# Minibinder variants against a putative pre-16S rRNA nuclease

The target is a putative pre-16S rRNA nuclease from the Patescibacteria group.

Target sequence: MKYLGIDYGTKRIGVAVSDDTGSLAFPLATISAGKGALEAVASLVKENRVEKIIIGESKNFKNESNKVQEATEQFKKDIAEATGLGVEYEPEFFSSAQAAHQYTPDGSRKQNPNQEKLDAAAAALILQSYLDRNRKVQ

Starting binder sequence: PSEEERVFREAADYLRKNFGFTESEIEENRDLFEKFFEEYEKMKDVDKEAFIIAFAELANYRKLQ

Here is the predicted structure of the unmutated complex.
Amino acid sequence: MKYLGIDYGTKRIGVAVSDDTGSLAFPLATISAGKGALEAVASLVKENRVEKIIIGESKNFKNESNKVQEATEQFKKDIAEATGLGVEYEPEFFSSAQAAHQYTPDGSRKQNPNQEKLDAAAAALILQSYLDRNRKVQ
Amino acid sequence: PSEEERVFREAADYLRKNFGFTESEIEENRDLFEKFFEEYEKMKDVDKEAFIIAFAELANYRKLQ
Repeated sequence: MKYLGIDYGTKRIGVAVSDDTGSLAFPLATISAGKGALEAVASLVKENRVEKIIIGESKNFKNESNKVQEATEQFKKDIAEATGLGVEYEPEFFSSAQAAHQYTPDGSRKQNPNQEKLDAAAAALILQSYLDRNRKVQ
Repeated sequence: PSEEERVFREAADYLRKNFGFTESEIEENRDLFEKFFEEYEKMKDVDKEAFIIAFAELANYRKLQ
């Protein structure tokens, strides 16, 4: 089964894809959020023959979590409708080390000035976490 | 050196700088890197730095397991 991973942000969307067996996740693209983003992600789903979509769920302080979470929830519904695919949350919890590398206490991303590359890599890690958890159970 | 080896050395630098990997720990991840690089070559247009970051984050995640 081939998976697409999404790291949704209100400014940028990181996208990752798995290999054909769903064993390893790889960064695919970073897309500007907003106009055209839904269609761009739907095109990547089709081009890569994706069969399931995994979207990251972030956990922050209440006010910041609510704003980003609402936008993420809407995008999840929209991409499910546009593609006809199942879309599942990957639980927000990354390891503490990963969280410290990617986010400030206010939920904004930090680390490197080259944020587009970090967004695609984050999507790959989200997807990989899902693949590892589901493969180990089976 | 091959393109695979040049990219591996860049990934090694990332692991040292960002996660404090030793040379031994870096070499333990060569098999994982080869699998990543094989897919990187197929995917075309994937940004090399994004690829390196994804590999390094995975290697660090698995080290912590």

Every structure and outcome here is a computer prediction, and none has been confirmed by experiment.

1. The first variant combines p.Arg62Ser and p.Gln65Leu in the binder. Arg62, on helix 3, forms a salt bridge with target Asp132 and lies near the like-charged target Arg135, while Gln65 has no regular partner. The pair ranks far worse than the start, which remains the working design. The model cannot place this binder reliably, so neither mutation can be singled out.

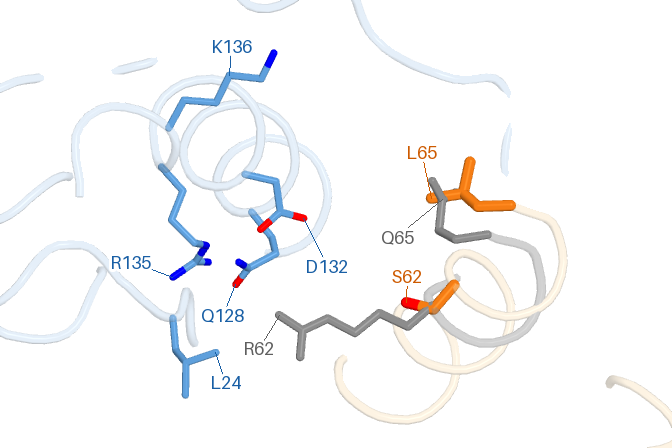
Mutations p.Arg62Ser and p.Gln65Leu, with old side chains in gray, new ones in orange and target residues, including Asp132 and Arg135, in blue. These views use one predicted model apiece and draw its polar contacts as dashes; only those that persist from model to model count as bonds in the text.

2. With p.Ile53Gln, the change falls on a helix 3 residue that rests against target Lys117, Leu118 and Ala121. The result is a poorer predicted binder. Glutamine only grazes those residues, probably because its polar amide suits this largely nonpolar patch less well than isoleucine does.

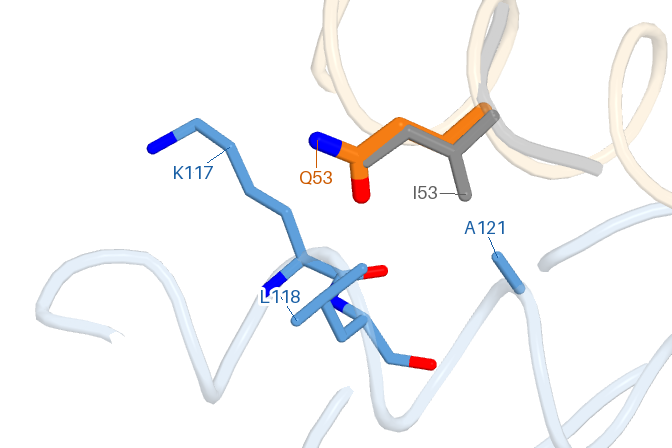
Mutation p.Ile53Gln beside target Lys117, Leu118 and Ala121.

3. Next, p.Lys35Val accompanies p.Ala54Ile. Binder Lys35, on helix 2, touches target Leu24, and Ala54, on helix 3, sits against target Pro27 and Ala121. By the model, this variant is far less likely to bind. No dependable arrangement of the complex emerges, leaving no contacts to show whether one mutation or both are responsible.

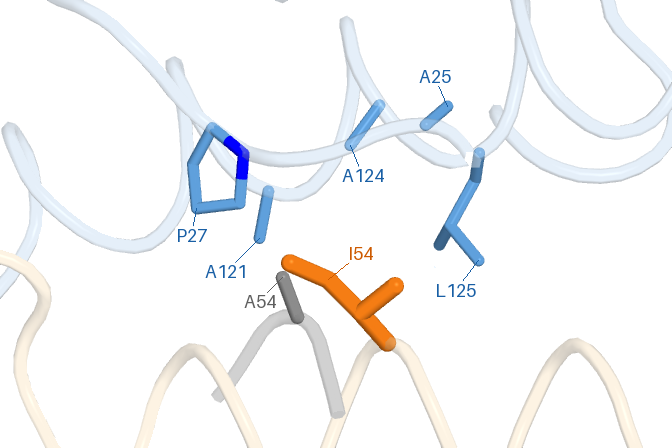
Mutation p.Ala54Ile with target Pro27, Ala121 and Ala124.

4. This variant pairs p.Ala54Val, facing target Pro27 and Ala121, with p.Leu64Tyr, where the leucine brushes target Ala97. It ranks about the same and is not kept. Val54 adds target Ala124 to its neighbors, and Tyr64 finds no lasting partner. Binder Tyr61 gains target Phe94 while binder Ile53 loses target Lys117 and Leu118, so gains and losses may cancel.

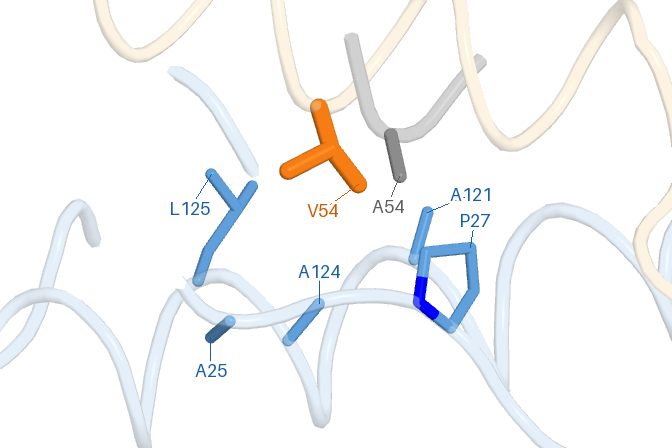
Mutation p.Ala54Val among target Pro27, Ala121 and Ala124.

5. Binder Glu39 lies against target Phe26, and binder Leu58 against target Gln128. Changing both, through p.Glu39Val and p.Leu58Gln, is expected to reduce affinity sharply. The model finds no convincing placement. Valine's weaker preference for helices or the loss of leucine's nonpolar surface could contribute, but the effects cannot be separated.

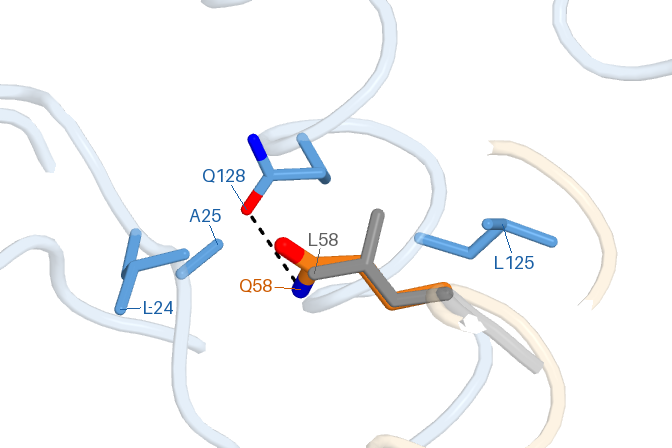
Mutation p.Leu58Gln near target Leu125 and Gln128.

6. On helix 2, p.Leu32Phe replaces a leucine that meets target Leu24. The variant ranks lower. The ring hardly reaches that residue, and binder Lys35 and Phe36 lose it altogether. Although binder Leu58 gains target Leu125, binder Met43 loses target Leu28 and binder Glu39 approaches the like-charged target Asp19. The ring may shift how the helix sits.

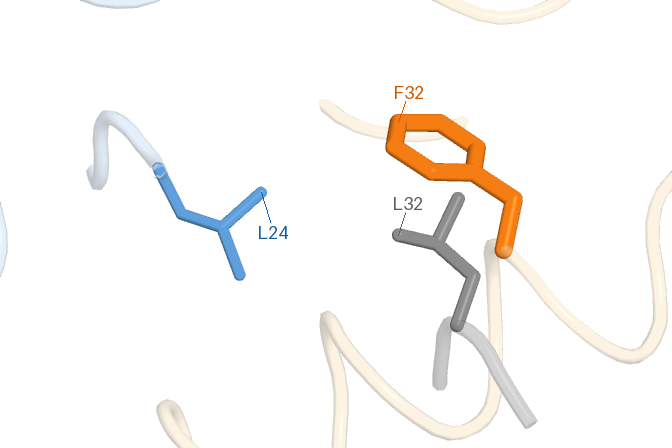
Mutation p.Leu32Phe next to target Leu24.

7. At the same contact with target Leu24, p.Leu32Ile keeps the side chain's size but moves its branch point. This too ranks worse than the start. Ile32 still meets target Leu24, but binder Met43 and Ile53 lose target Leu28 and Lys117, respectively. Both substitutions suggest that leucine's shape matters here beyond its hydrophobicity.

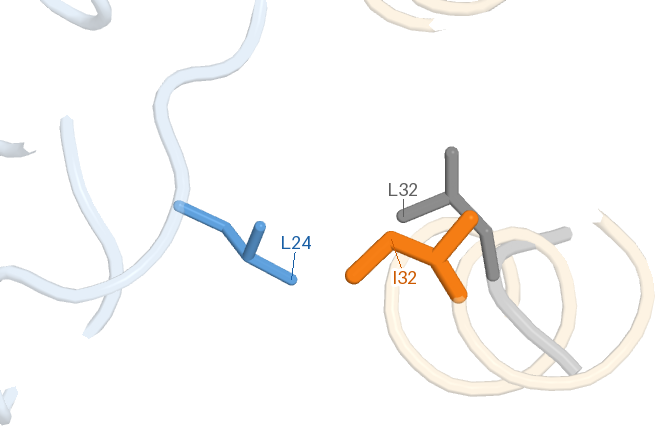
Mutation p.Leu32Ile next to target Leu24.

8. Mutations p.Lys17Glu and p.Glu57Met come together. Binder Lys17, on helix 1, has no consistent target contact, and Glu57, on helix 3, leans on target Leu125. The pair is expected to enhance affinity and becomes the working design. Met57 covers target Ala121 as well as Leu125, while Glu17 skims target Gln111. Replacing a charge beside nonpolar residues is a plausible benefit, though neither mutation is tested alone.

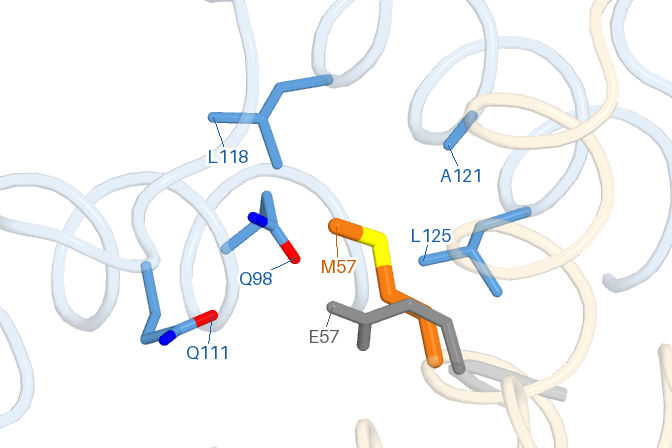
Mutation p.Glu57Met with target Leu118, Ala121 and Leu125.

9. Now p.Glu39Phe joins p.Ala54Asn. Binder Glu39 touches target Phe26 close to the negative target Asp19, and Ala54 meets target Pro27 and Ala121. The variant is a much poorer predicted binder. Phe39 contacts both of its target neighbors, but Asn54 loses target Ala121, as does binder Ile53, and binder Ala50 loses target Pro27. A polar amide may unsettle this nonpolar patch, although Phe39 could share the blame.

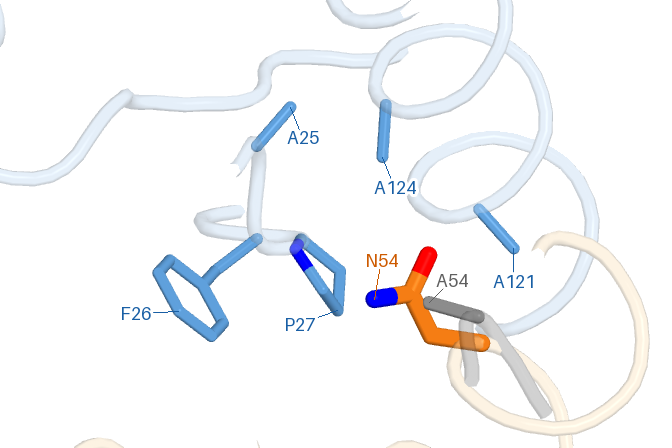
Mutation p.Ala54Asn beside target Phe26, Pro27 and Ala121.

10. Two helix 3 positions change in p.Ala50Val and p.Tyr61Gln. Ala50 nestles against target Pro27 and Lys117, whereas Tyr61 has no stable contact. The ranking is essentially unchanged, and the working design stays. Val50 keeps the same partners and Gln61 forms a hydrogen bond with target Ser129, which may do little more than replace bonds to water.

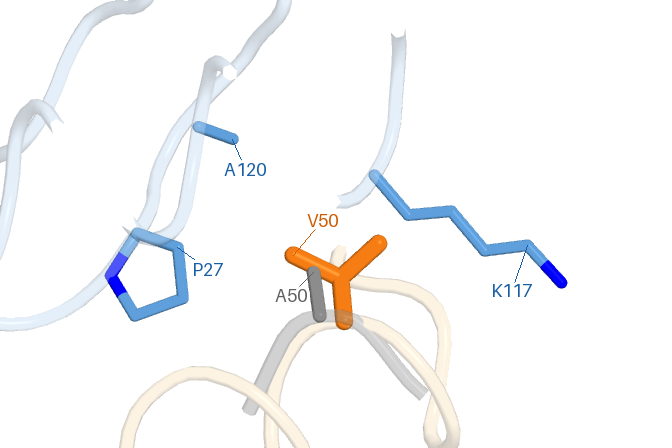
Mutation p.Ala50Val with target Pro27, Lys117 and Ala120.

11. The single mutation p.Leu58Ile reshapes the helix 3 side chain that lies against target Gln128. It ranks far higher and is carried forward. Ile58 reaches target Leu125 while keeping Gln128, and binder Tyr61 settles against target Ser129. Branching closer to the backbone seems to fit this surface more snugly without adding bulk.

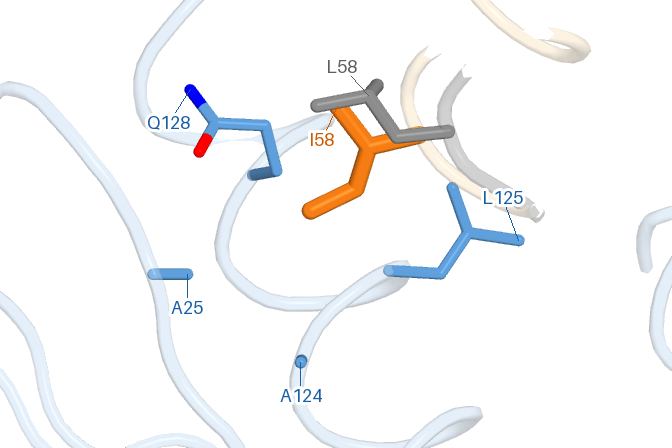
Mutation p.Leu58Ile near target Ala124, Leu125 and Gln128.

12. In p.Ala54Leu, a larger side chain replaces the methyl group facing target Pro27 and Ala121. Predicted affinity holds about level, so alanine stays. Leu54 adds target Ala124 and Leu125, and binder Phe36, Glu39 and Val46 also gain contacts, but binder Tyr61 loses target Leu125 and Ser129. The site apparently accommodates leucine by trading contacts elsewhere.

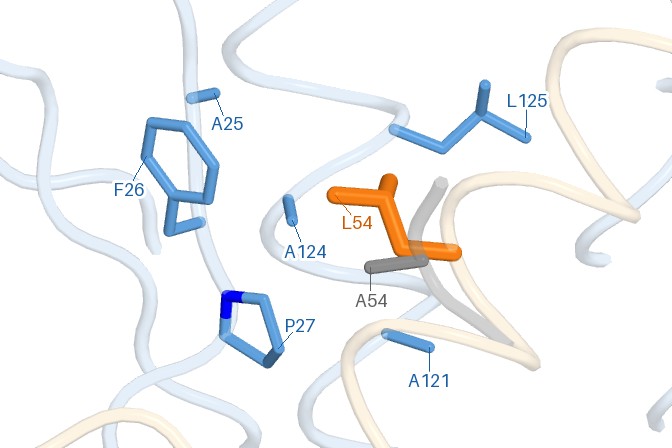
Mutation p.Ala54Leu among target Pro27, Ala121, Ala124 and Leu125.

13. On its own, p.Glu39Met removes the charge from a binder residue touching target Phe26. The variant ranks on a par with the working design and is not adopted. Met39 contacts target Asp19 and Phe26, binder Lys35 and Phe51 gain contacts, and binder Met43 exchanges target Phe26 for Leu28. The charge at position 39 appears dispensable.

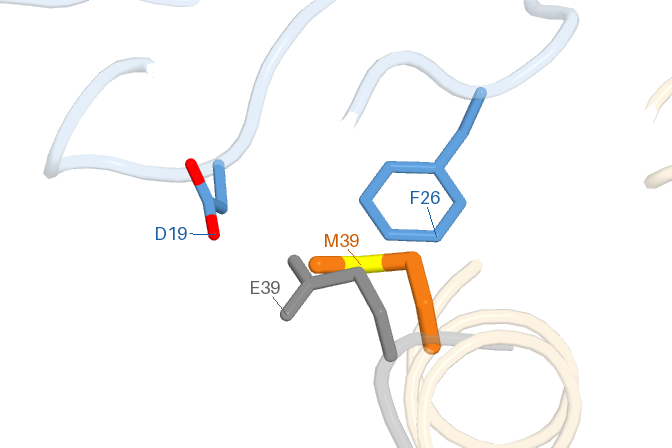
Mutation p.Glu39Met beside target Asp19 and Phe26.

14. Over on helix 1, p.Phe19Gln replaces a ring that only brushes target His101. The model finds this variant less likely to bind. Gln19 has no persistent target contact. So faint a lost contact hardly explains the result, and the ring may also support the binder's own fold.

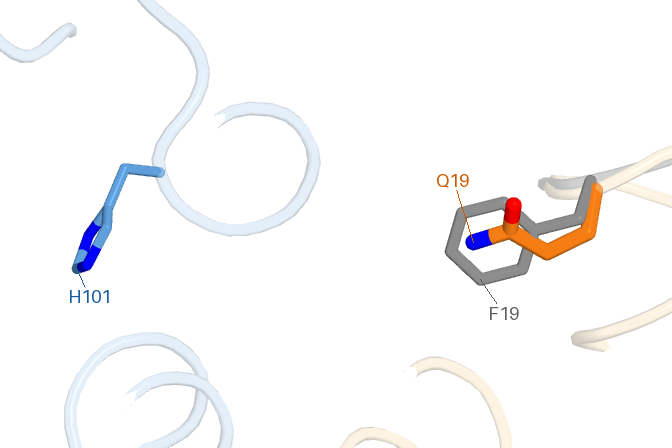
Mutation p.Phe19Gln near target His101.

15. Mutation p.Arg62Asn puts a short, neutral amide in place of the arginine that forms a salt bridge with target Asp132. This is a better predicted binder and becomes the working design. Asn62 scarcely reaches that aspartate, binder Met43 gains target Asp19, and binder Tyr61 loses target Ser129. These contacts offer no clear explanation, but the salt bridge appears unnecessary.

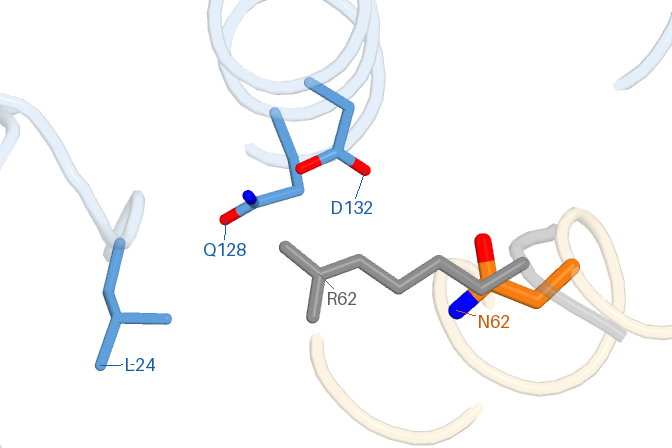
Mutation p.Arg62Asn with target Gln128 and Asp132.

16. Binder Asn60, on helix 3, has no regular partner on the target, and p.Asn60His gives it a ring. Expected affinity is much the same, and asparagine is retained. His60 does not engage the target either, which probably explains the neutral result.

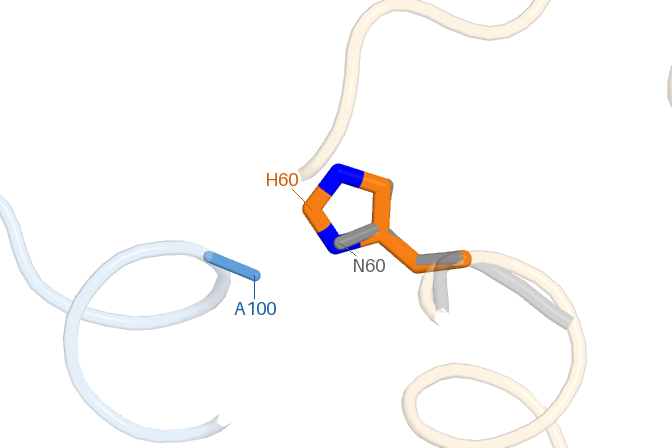
Mutation p.Asn60His with target Ala100.

17. Another pair combines p.Glu49Val and p.Ala54Pro. Binder Glu49 lies along target Lys117 and forms a salt bridge with it, while Ala54 faces target Pro27 and Ala121. The variant ranks far lower. Its position on the target is too uncertain to read contacts from. Proline may distort helix 3 and valine cannot form the salt bridge, but their shares are unknown.

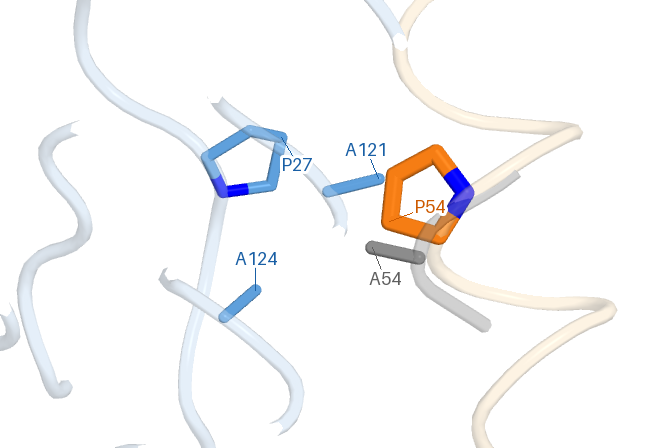
Mutation p.Ala54Pro among target Pro27, Ala121 and Ala124.

18. With p.Ile53Trp, a large aromatic group replaces the isoleucine resting on target Leu118 and Ala121. This is expected to reduce affinity greatly. Trp53 touches target Lys117 and Leu118 but loses Ala121. Binder Met43, Val46 and Phe51 also shed contacts, though binder Lys35 gains one. The ring is probably too bulky to let the surfaces close.

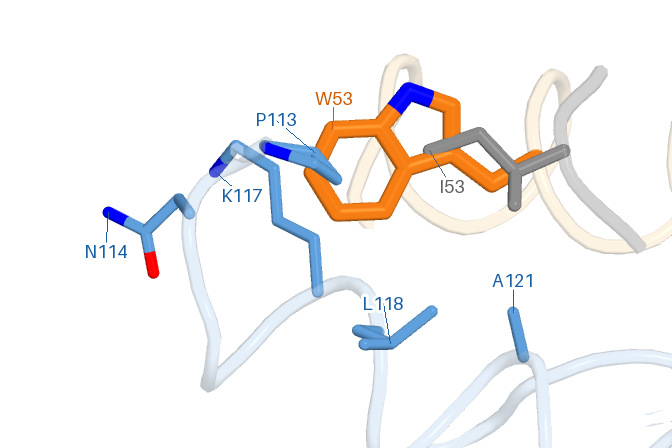
Mutation p.Ile53Trp beside target Lys117, Leu118 and Ala121.

The best design overall is variant 15, which carries p.Lys17Glu, p.Glu57Met, p.Leu58Ile and p.Arg62Asn. It ranks far better than the start, and its interface is predicted with confidence.

Final binder sequence: PSEEERVFREAADYLRENFGFTESEIEENRDLFEKFFEEYEKMKDVDKEAFIIAFAMIANYNKLQ

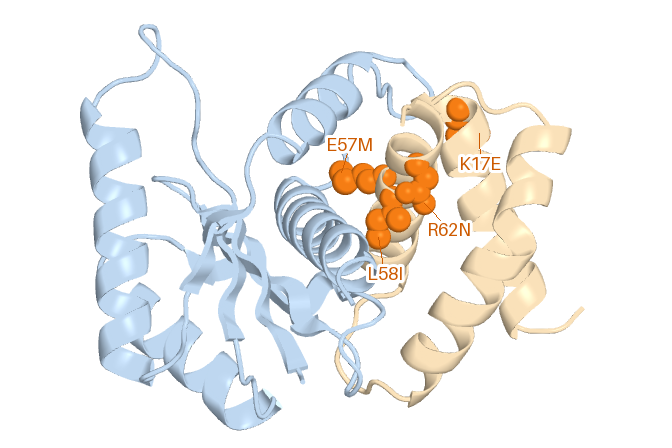
The whole final complex, with the target in pale blue, the binder in pale orange and side chains that differ from the start as orange spheres.

The predictions favor a closely fitted nonpolar face on binder helix 3, where Ala50, Ile53, Ala54, Met57 and Ile58 cover target Pro27 and the helix from Lys117 to Gln128. Isoleucine is the best residue tried at binder positions 53 and 58, while methionine at 57 has support only together with Glu17. Position 54 accepts alanine or leucine, and valine in a paired variant. At 62, asparagine is preferred to arginine.

Around that face, binder Phe36, Glu39, Tyr40, Met43 and Phe51 gather on target Phe26, and binder Tyr61 meets target Phe93, Ser96 and Leu125. The acidic binder residues Asp47 and Glu49 pair with target Lys117. Few of these are tested individually.

The predictions also favor keeping binder Phe19 and Leu32, and avoiding glutamine or tryptophan at 53. Isoleucine, asparagine and proline at 54 call for caution, though each ranks poorly only in the company of a second mutation.